User: A glutamate on the target meets arginine, tyrosine and leucine side chains of a 70-residue minibinder. The target is a DUF1877 family protein from Oceanospirillales.

Target: MDVRTRYLVASPTEIDDIVENPHQPERWPGFACLDLDLEKLVDLLALCREEALSEALIRAFEVHHQASVQGPWLIELPADLCGALQALDEAERQALADRWSRSESFAGAPWREADLAMAITHLGALAKIASERGAVLMLHQGVEGDPVVIG

Starting binder: SRRQIRSVLRQALRVYFDRRENPDIRPGEEQEVEFRIEDEDGEEVLVIRRRLTRGQILQQILFLFNRLYR

The two are predicted to dock like this:
């Protein structure tokens, strides 16, 4: 199943605007792709914290909106994940991408390490923007619409 | 009730981690899950059956955490 995923920088006060305007991506710094979903981010956080996956690790993410069980969902990424990603240099991003590619969330549908390294780079760049604005990084998952472009 | 939410959360966590450890489950594969809800006396009053993917179970876990802690 190909799940539409969009990452964006926003303030918690913008939740309603994001939910009500899902097809205006230019309003928020961000990028979109397919299948970079919550489970993959949970595995990434586990790697960044050097911890096994656990209930406490899952709890670090915050749901701001859920339209239904199938989505769309608006989820805030934990600040320490964002801090970790913006602190990486290129070699560290490559090493993290390699480890991330072997996570259980990619079993059966592997990504190329280069694509994951690019995702880490994009997430780190957005995390930096969020920090500069006193905002947060959000995942908007499951929005129906135009084809997403990894970029 | 908060006790029931905690019980369903614990059940969902167990299913989620069991599915991650099962090599026969394909990515995105829906499977039937069952959540049992009890009243204050411990009597089973409801069984909820759904067909959910592993990712959908994870999203429900996060939703239930939000109900308990936010």
């Amino acid at each position: 199943m190909d799940v539409r995923t969009r990452y964006l920088v926003a303030s918690p006060t913008e939740i309603d605007d994001i939910v009500e305007n899902p097809h205006q991506p230019e309003r928020w710094p961000g990028f979109a792709c397919l299948d970079l979903d919550l489970e993959k981010l949970v595995d990434l956080l586990a790697l960044c914290r050097e911890e096994a996956l656990s209930e406490a690790l899952i709890r670090a993410f915050e749901v701001h909106h859920q339209a239904s069980v199938q989505g769309p969902w608006l989820i805030e990424l934990p600040a320490d994940l964002c801090g970790a990603l913006q602190a990486l240099d290129e070699a560290e991003r490559q090493a993290l991408a390699d480890r991330w590619s072997r996570s259980e969330s990619f079993a059966g549908a592997p990504w190329r390490e280069a694509d994951l390294a690019m995702a880490i780079t994009h997430l780190g760049a957005l995390a930096k923007i969020a920090s500069e604005r006193g905002a947060v990084l959000m995942l908007h998952q499951g929005v129906e619409g135009d084809p997403v472009v990894i970029g | 009730s908060r006790r029931q939410i905690r019980s369903v959360l614990r059940q969902a966590l167990r299913v989620y981690f069991d599915r991650r450890e099962n090599p026969d489950i394909r990515p995105g594969e829906e499977q039937e899950v069952e959540f049992r809800i009890e009243d204050e006396d411990g009597e089973e009053v409801l069984v909820i059956r759904r067909r959910l993917t592993r990712g959908q179970i994870l999203q429900q876990i996060l939703f239930l955490f939000n109900r308990l802690y936010r």

What surrounds that glutamate?

Advisor: It is Glu39, which forms an acidic patch with target Asp43 and Glu104. Nearby, target Leu38, Ile58, Phe61 and Val63 offer a hydrophobic surface to the binder's second helix. Every structure and binding outcome here is computed, not measured.

User: What does Gly28→Ala do? This binder loop residue has no stable target contact.

Advisor: It is predicted to boost binding and becomes the baseline for further mutations. Alanine also stays off the target, but binder Tyr16 gains contact with target Ile58, and binder Gln56 with target Trp73. A stiffer loop may help indirectly.

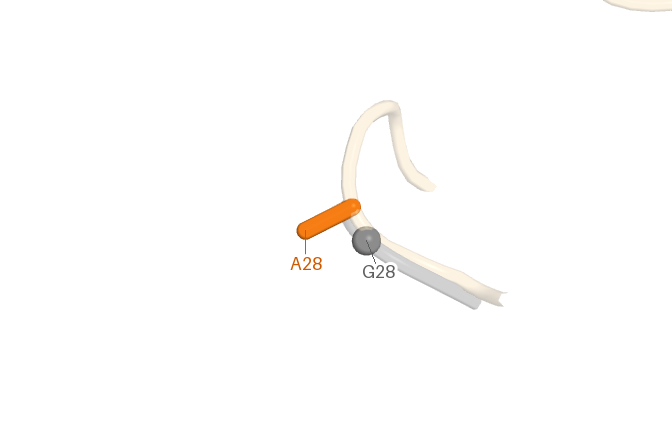
Gly28→Ala, old side chain gray and new orange, with no target residue (blue in other views) near enough to draw. Each close-up shows one of several predicted models, with close polar atoms joined by dashes; some don't hold up in repeat predictions, and the text doesn't count them.

User: And Gly55→Asn, Gln59→Gly and Phe65→Tyr in the second helix? Gly55 grazes target Glu39 and Trp73, Gln59 hydrogen-bonds to target Gln66 and touches Trp73, and Phe65 rests against target Glu55 and Arg59.

Advisor: Together they are predicted to boost binding, and all are kept. Asn55 touches target Asp37 and hydrogen-bonds to Gln141 and the backbone of Leu38 and Glu39. Gly59 makes only glancing contact, while Tyr65 retains target Arg59. The new hydrogen bonds plausibly outweigh the losses, though no mutation is isolated.

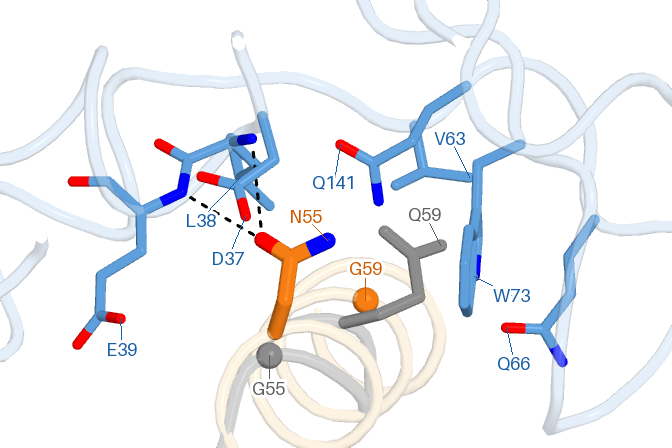
Gln59→Gly and Gly55→Asn beside target Asp37, Leu38, Glu39, Gln66, Trp73 and Gln141.

User: What about Asn55→Gly, removing that amide, with Tyr65→Met, replacing the ring against target Arg59?

Advisor: The pair is predicted to diminish binding, so the baseline stands. Met65 reaches target Glu55, Ile58 and Arg59, but Gly55 holds nothing steadily. Extra packing probably cannot replace the asparagine's hydrogen bonds.

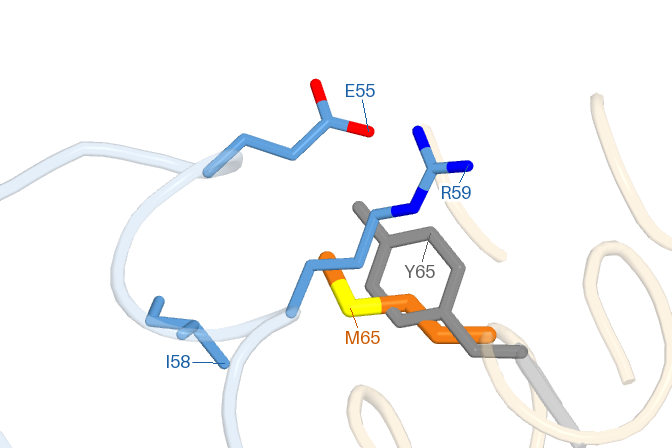
Tyr65→Met with target Glu55, Ile58 and Arg59.

User: How do Arg26→Leu and Arg50→Tyr fare? Arg26, in a loop, hydrogen-bonds to the backbone of target Gly108, and Arg50, in the second strand, touches target Val69.

Advisor: This design is predicted to boost binding and becomes the baseline. Leu26 touches target Gly108 without the hydrogen bond, and Tyr50 stays on Val69. Uncharged side chains may suit these uncharged spots, but the contacts offer no clear explanation.

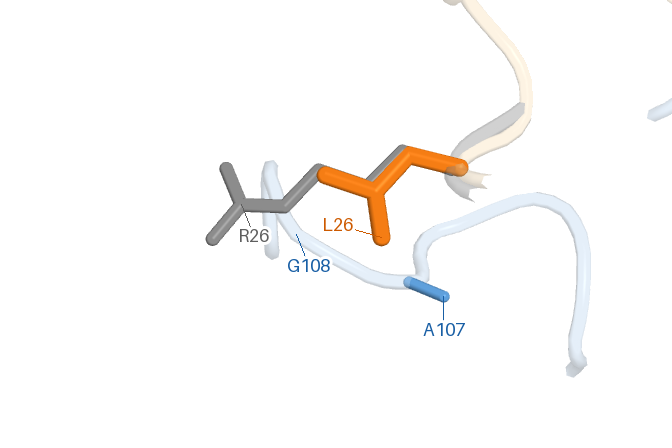
Arg26→Leu near target Ala107 and Gly108.

User: Consider Tyr16→Phe and Phe63→Tyr. Tyr16, in the first helix, hydrogen-bonds to target Glu39 and touches Ile58, while Phe63, in the second, lies against target Gln66.

Advisor: Predicted binding is essentially unchanged, and neither is kept. Phe16 loses the hydrogen bond but adds target Leu53 to its packing, and Tyr63 stays on Gln66. The rings may matter more than the hydroxyls.

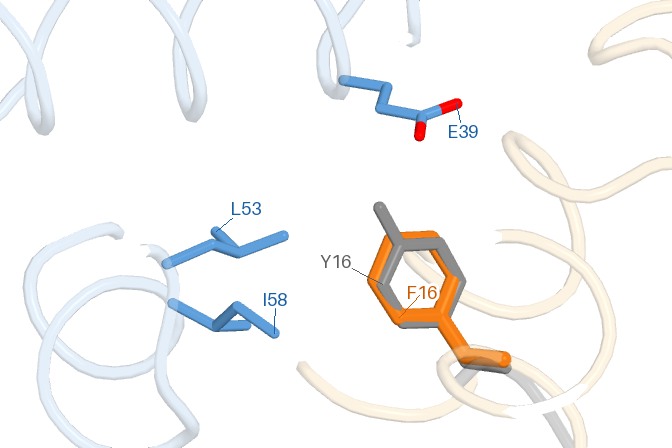
Tyr16→Phe with target Glu39, Leu53 and Ile58.

User: What of Arg20→Asp with Tyr65→Met? Arg20, in the first helix, forms salt bridges with target Glu39 and Asp43. Tyr65 now hydrogen-bonds to target Glu55 besides touching Arg59.

Advisor: They are predicted to diminish binding sharply and are dropped. Asp20 has no lasting contact, while Met65 again meets target Glu55, Ile58 and Arg59. A carboxylate facing an acidic patch is the likely problem, although methionine may share the blame.

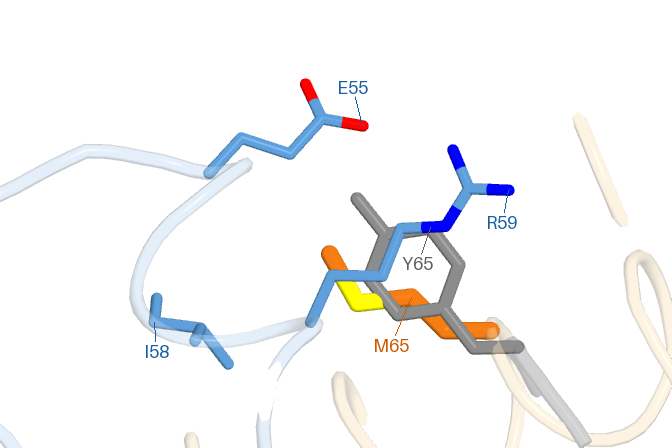
Tyr65→Met beside target Glu55, Ile58 and Arg59.

User: And Val8→Leu, at a first-helix position with no steady hold on the target?

Advisor: Binding is predicted to stay about level, so valine remains. Leucine makes no stable contact either, which probably explains it.

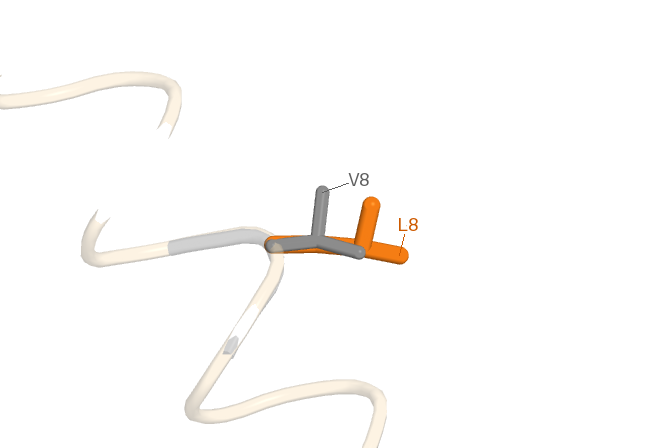
Val8→Leu, with no target residue close enough to draw.

User: What happens with Phe63→Tyr and Leu64→Gln? Phe63 touches target Gln66, and its helix neighbor Leu64 is outside the interface.

Advisor: The prediction hardly moves, and the baseline stays. Tyr63 keeps the same partner and Gln64 finds none, so the added polar groups seem merely tolerated.

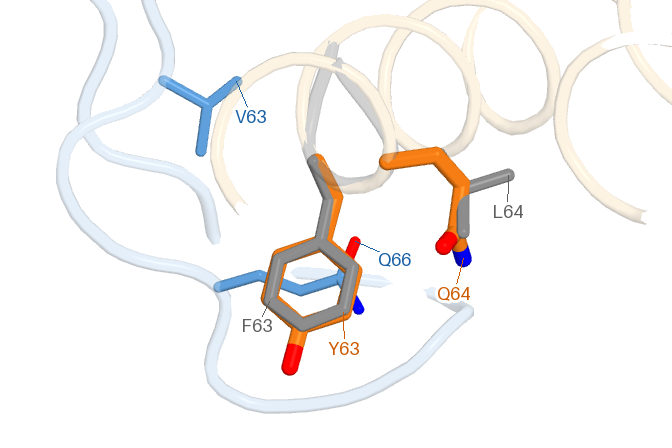
Phe63→Tyr and Leu64→Gln with target Val63 and Gln66.

User: Suppose Leu62→Met joins Tyr16→Phe and Phe63→Tyr. The old rings sit as before, and Leu62, in the second helix, nestles among target Leu38, Ile58, Phe61 and Val63.

Advisor: No clear change in binding is predicted, and nothing is carried forward. Met62 loses target Val63, which Tyr63 picks up, and Phe16 packs without its hydrogen bond. The hydrophobic surface apparently remains adequately covered.

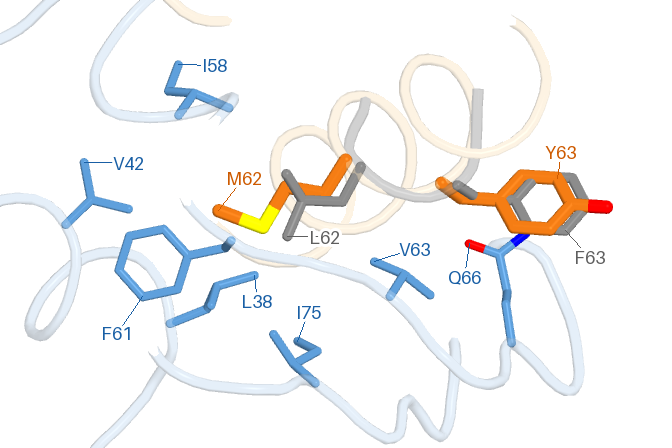
Leu62→Met and Phe63→Tyr among target Leu38, Ile58, Phe61, Val63 and Gln66.

User: What does Tyr16→Phe do alone, removing the hydroxyl that bonds to target Glu39?

Advisor: It leaves predicted binding about the same, and tyrosine stays. Phe16 lies against target Glu39, Leu53 and Ile58. The hydrogen bond thus appears dispensable, perhaps because added packing offsets it.

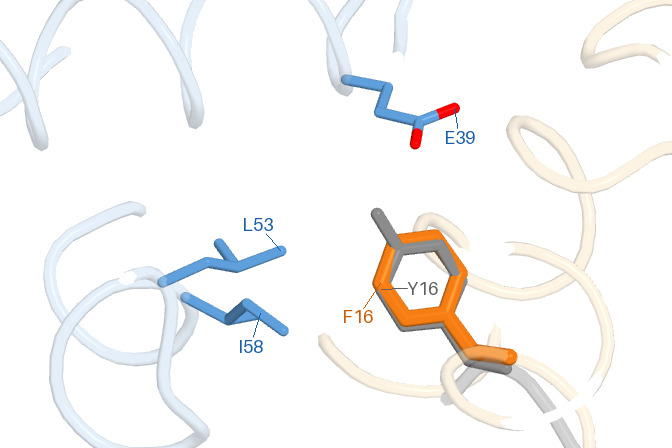
Tyr16→Phe against target Glu39, Leu53 and Ile58.

User: And Tyr16→Phe and Phe63→Tyr, at those same contacts, plus Ile48→Val? Ile48 sits in the second strand without a target partner.

Advisor: This design is predicted to be neutral and is not adopted. Val48 remains unengaged, Phe16 adds target Leu53, and Tyr63 keeps Gln66. Trimming a methyl group outside the interface presumably disturbs little.

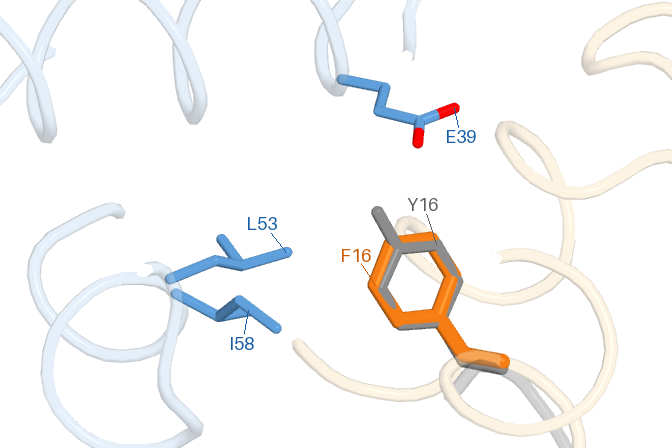
Tyr16→Phe near target Glu39, Leu53 and Ile58.

User: How about Tyr16→Trp with Leu52→Ile? Tyr16 contacts target Glu39 and Ile58, and Leu52, in the second strand, touches target Val69.

Advisor: These are predicted to diminish binding greatly, so both are discarded. Trp16 packs like phenylalanine, Ile52 keeps target Val69, and binder Thr53 gains a hydrogen bond to target Glu144. However, binder Pro27 leaves target Ser105 and Ala107, and Asn55 loses its bond to the target's Leu38 backbone. The bulky indole may shift the binder, though isoleucine's branching could also contribute.

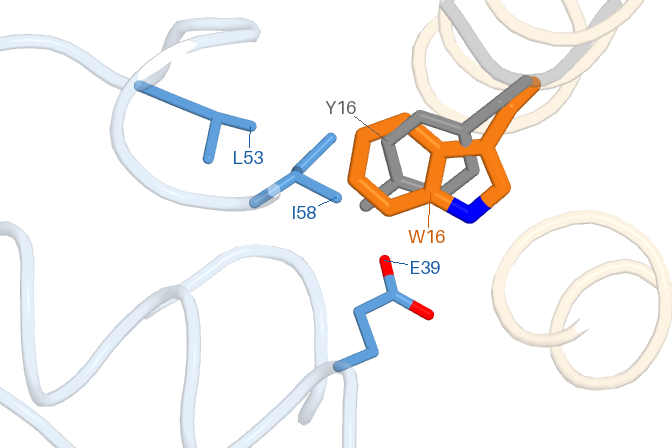
Tyr16→Trp with target Glu39, Leu53 and Ile58.

User: What about Gln56→Asn in the second helix? Gln56 hydrogen-bonds to the backbone of target Gln70 and leans on Trp73.

Advisor: Alone, it is predicted to diminish binding severely, and glutamine stays. The binder cannot be placed reliably, so its new contacts are unknown. An amide one methylene shorter may fail to reach the target backbone.

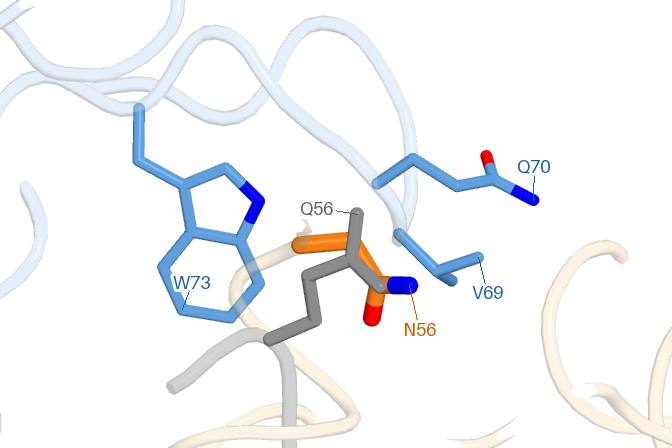
Gln56→Asn with target Val69, Gln70 and Trp73.

User: And Leu26→Ala with Leu58→Val? Leu26 touches target Gly108, while Leu58, in the second helix, sits against target Leu38, Glu39 and Ile58.

Advisor: Shortening both is predicted to diminish binding substantially, so the leucines remain. Ala26 loses its contact, Val58 reaches only target Leu38, and binder Phe17, Pro27 and Leu62 each lose some packing. The smaller side chains probably leave gaps, though their shares cannot be separated.

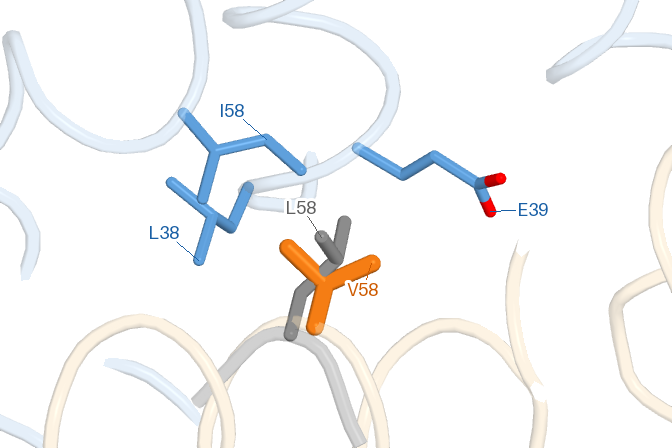
Leu58→Val beside target Leu38, Glu39 and Ile58.

User: What follows from Pro27→Ser and Arg54→Phe? The loop proline rests on target Ser105 and Ala107, and Arg54, in the second helix, forms salt bridges with target Glu39 and Glu104.

Advisor: The combination is predicted to diminish binding steeply and is set aside. Ser27 only brushes target Glu39, and Phe54 has no stable partner. Binder Arg20 gains a salt bridge to target Glu104, apparently too little to replace the lost charge pairing and loop packing.

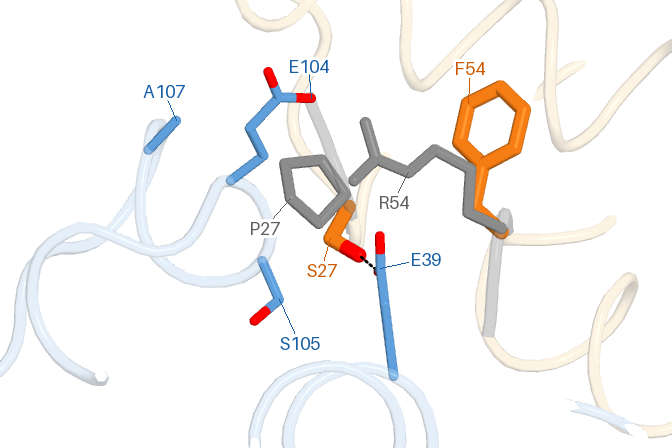
Pro27→Ser and Arg54→Phe with target Glu39, Glu104, Ser105 and Ala107.

User: How do Leu52→Ala and Tyr65→Ile compare? Leu52 touches target Val69, and Tyr65 engages target Glu55 and Arg59.

Advisor: Predicted binding holds roughly steady, and so does the baseline. Ala52 disengages and Ile65 keeps only target Arg59, but binder Tyr50 and the backbone of binder Arg51 pick up target Gln70. The strand may compensate by settling differently.

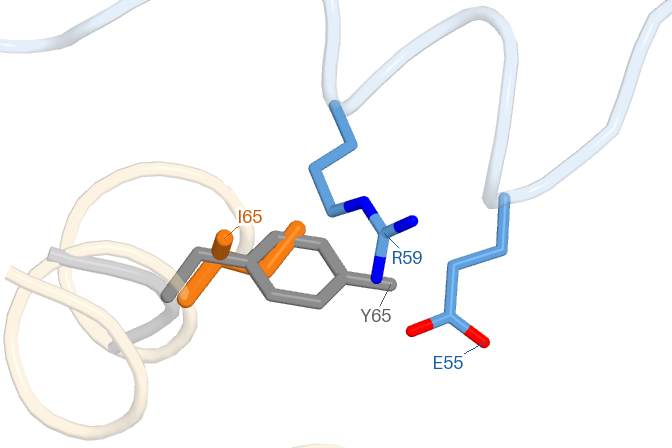
Tyr65→Ile with target Glu55 and Arg59.

User: What about Arg10→Lys, Tyr50→Ala and Tyr65→Phe? Arg10, in the first helix, lacks a target partner, Tyr50 touches target Val69, and Tyr65 hydrogen-bonds to target Glu55.

Advisor: Little difference in binding is predicted, and none is retained. Lys10 stays free, Ala50 skims target Val69, and Phe65 rests on target Glu55 and Arg59. Neither the ring at 50 nor the hydroxyl at 65 seems essential.

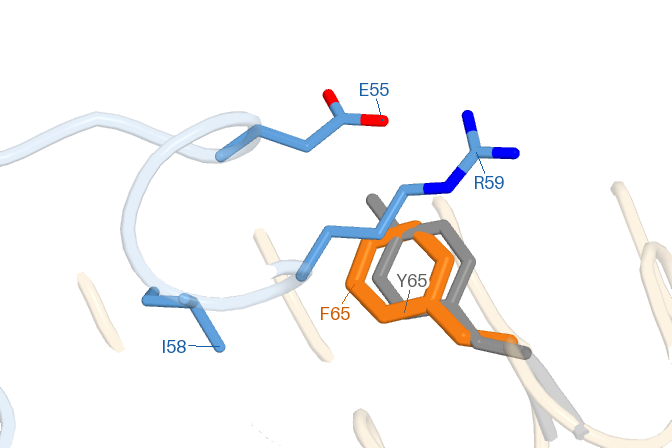
Tyr65→Phe with target Glu55, Ile58 and Arg59.

User: And Tyr16→Trp, Arg54→Met and Phe63→Leu? Tyr16 bonds to target Glu39, Arg54 pairs with target Glu39 and Glu104, and Phe63 touches target Gln66.

Advisor: This design is predicted to diminish binding and is not kept. Trp16 adds target Leu53 but loses the hydrogen bond, Met54 touches target Glu39 without a salt bridge, and Leu63 meets target Val63 and Gln66. Lost charge and the larger ring are both plausible causes.

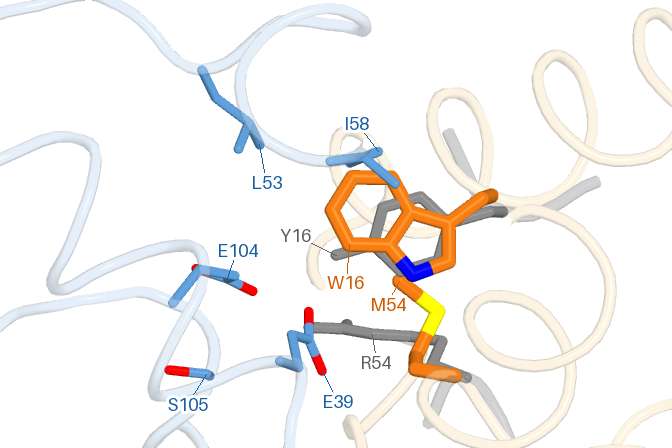
Tyr16→Trp and Arg54→Met with target Glu39, Leu53, Ile58, Glu104 and Ser105.

User: Which design is best overall?

Advisor: The baseline carrying Arg26→Leu, Gly28→Ala, Arg50→Tyr, Gly55→Asn, Gln59→Gly and Phe65→Tyr. Together these are predicted to boost binding greatly over the start, with a confidently modelled interface.

Final binder: SRRQIRSVLRQALRVYFDRRENPDILPAEEQEVEFRIEDEDGEEVLVIRYRLTRNQILGQILFLYNRLYR

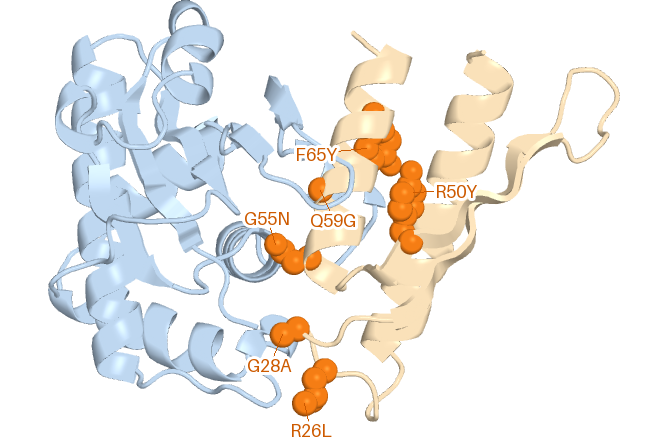
The final complex, target pale blue and binder pale orange, with side chains that differ from the start as orange spheres.

User: What does this target want from a binder?

Advisor: The predictions favor arginines at binder positions 20 and 54, facing target Glu39, Asp43 and Glu104. They favor Leu58 and a leucine or methionine at 62 over the hydrophobic surface, and amides that reach the target backbone, Asn55 and Gln56. Of these preferences, only Gln56 rests on an isolated mutation. In the binder's loop they favor Ala28, with Leu26 and Pro27 against the target.

Binder position 16 accepts tyrosine or phenylalanine, and 50, 52, 63 and 65 tolerate some variety. The predictions argue against shortening Gln56 and, from combined mutations, against removing either arginine's charge, shrinking Leu26 or Leu58, replacing Pro27 or Asn55, or placing tryptophan at 16.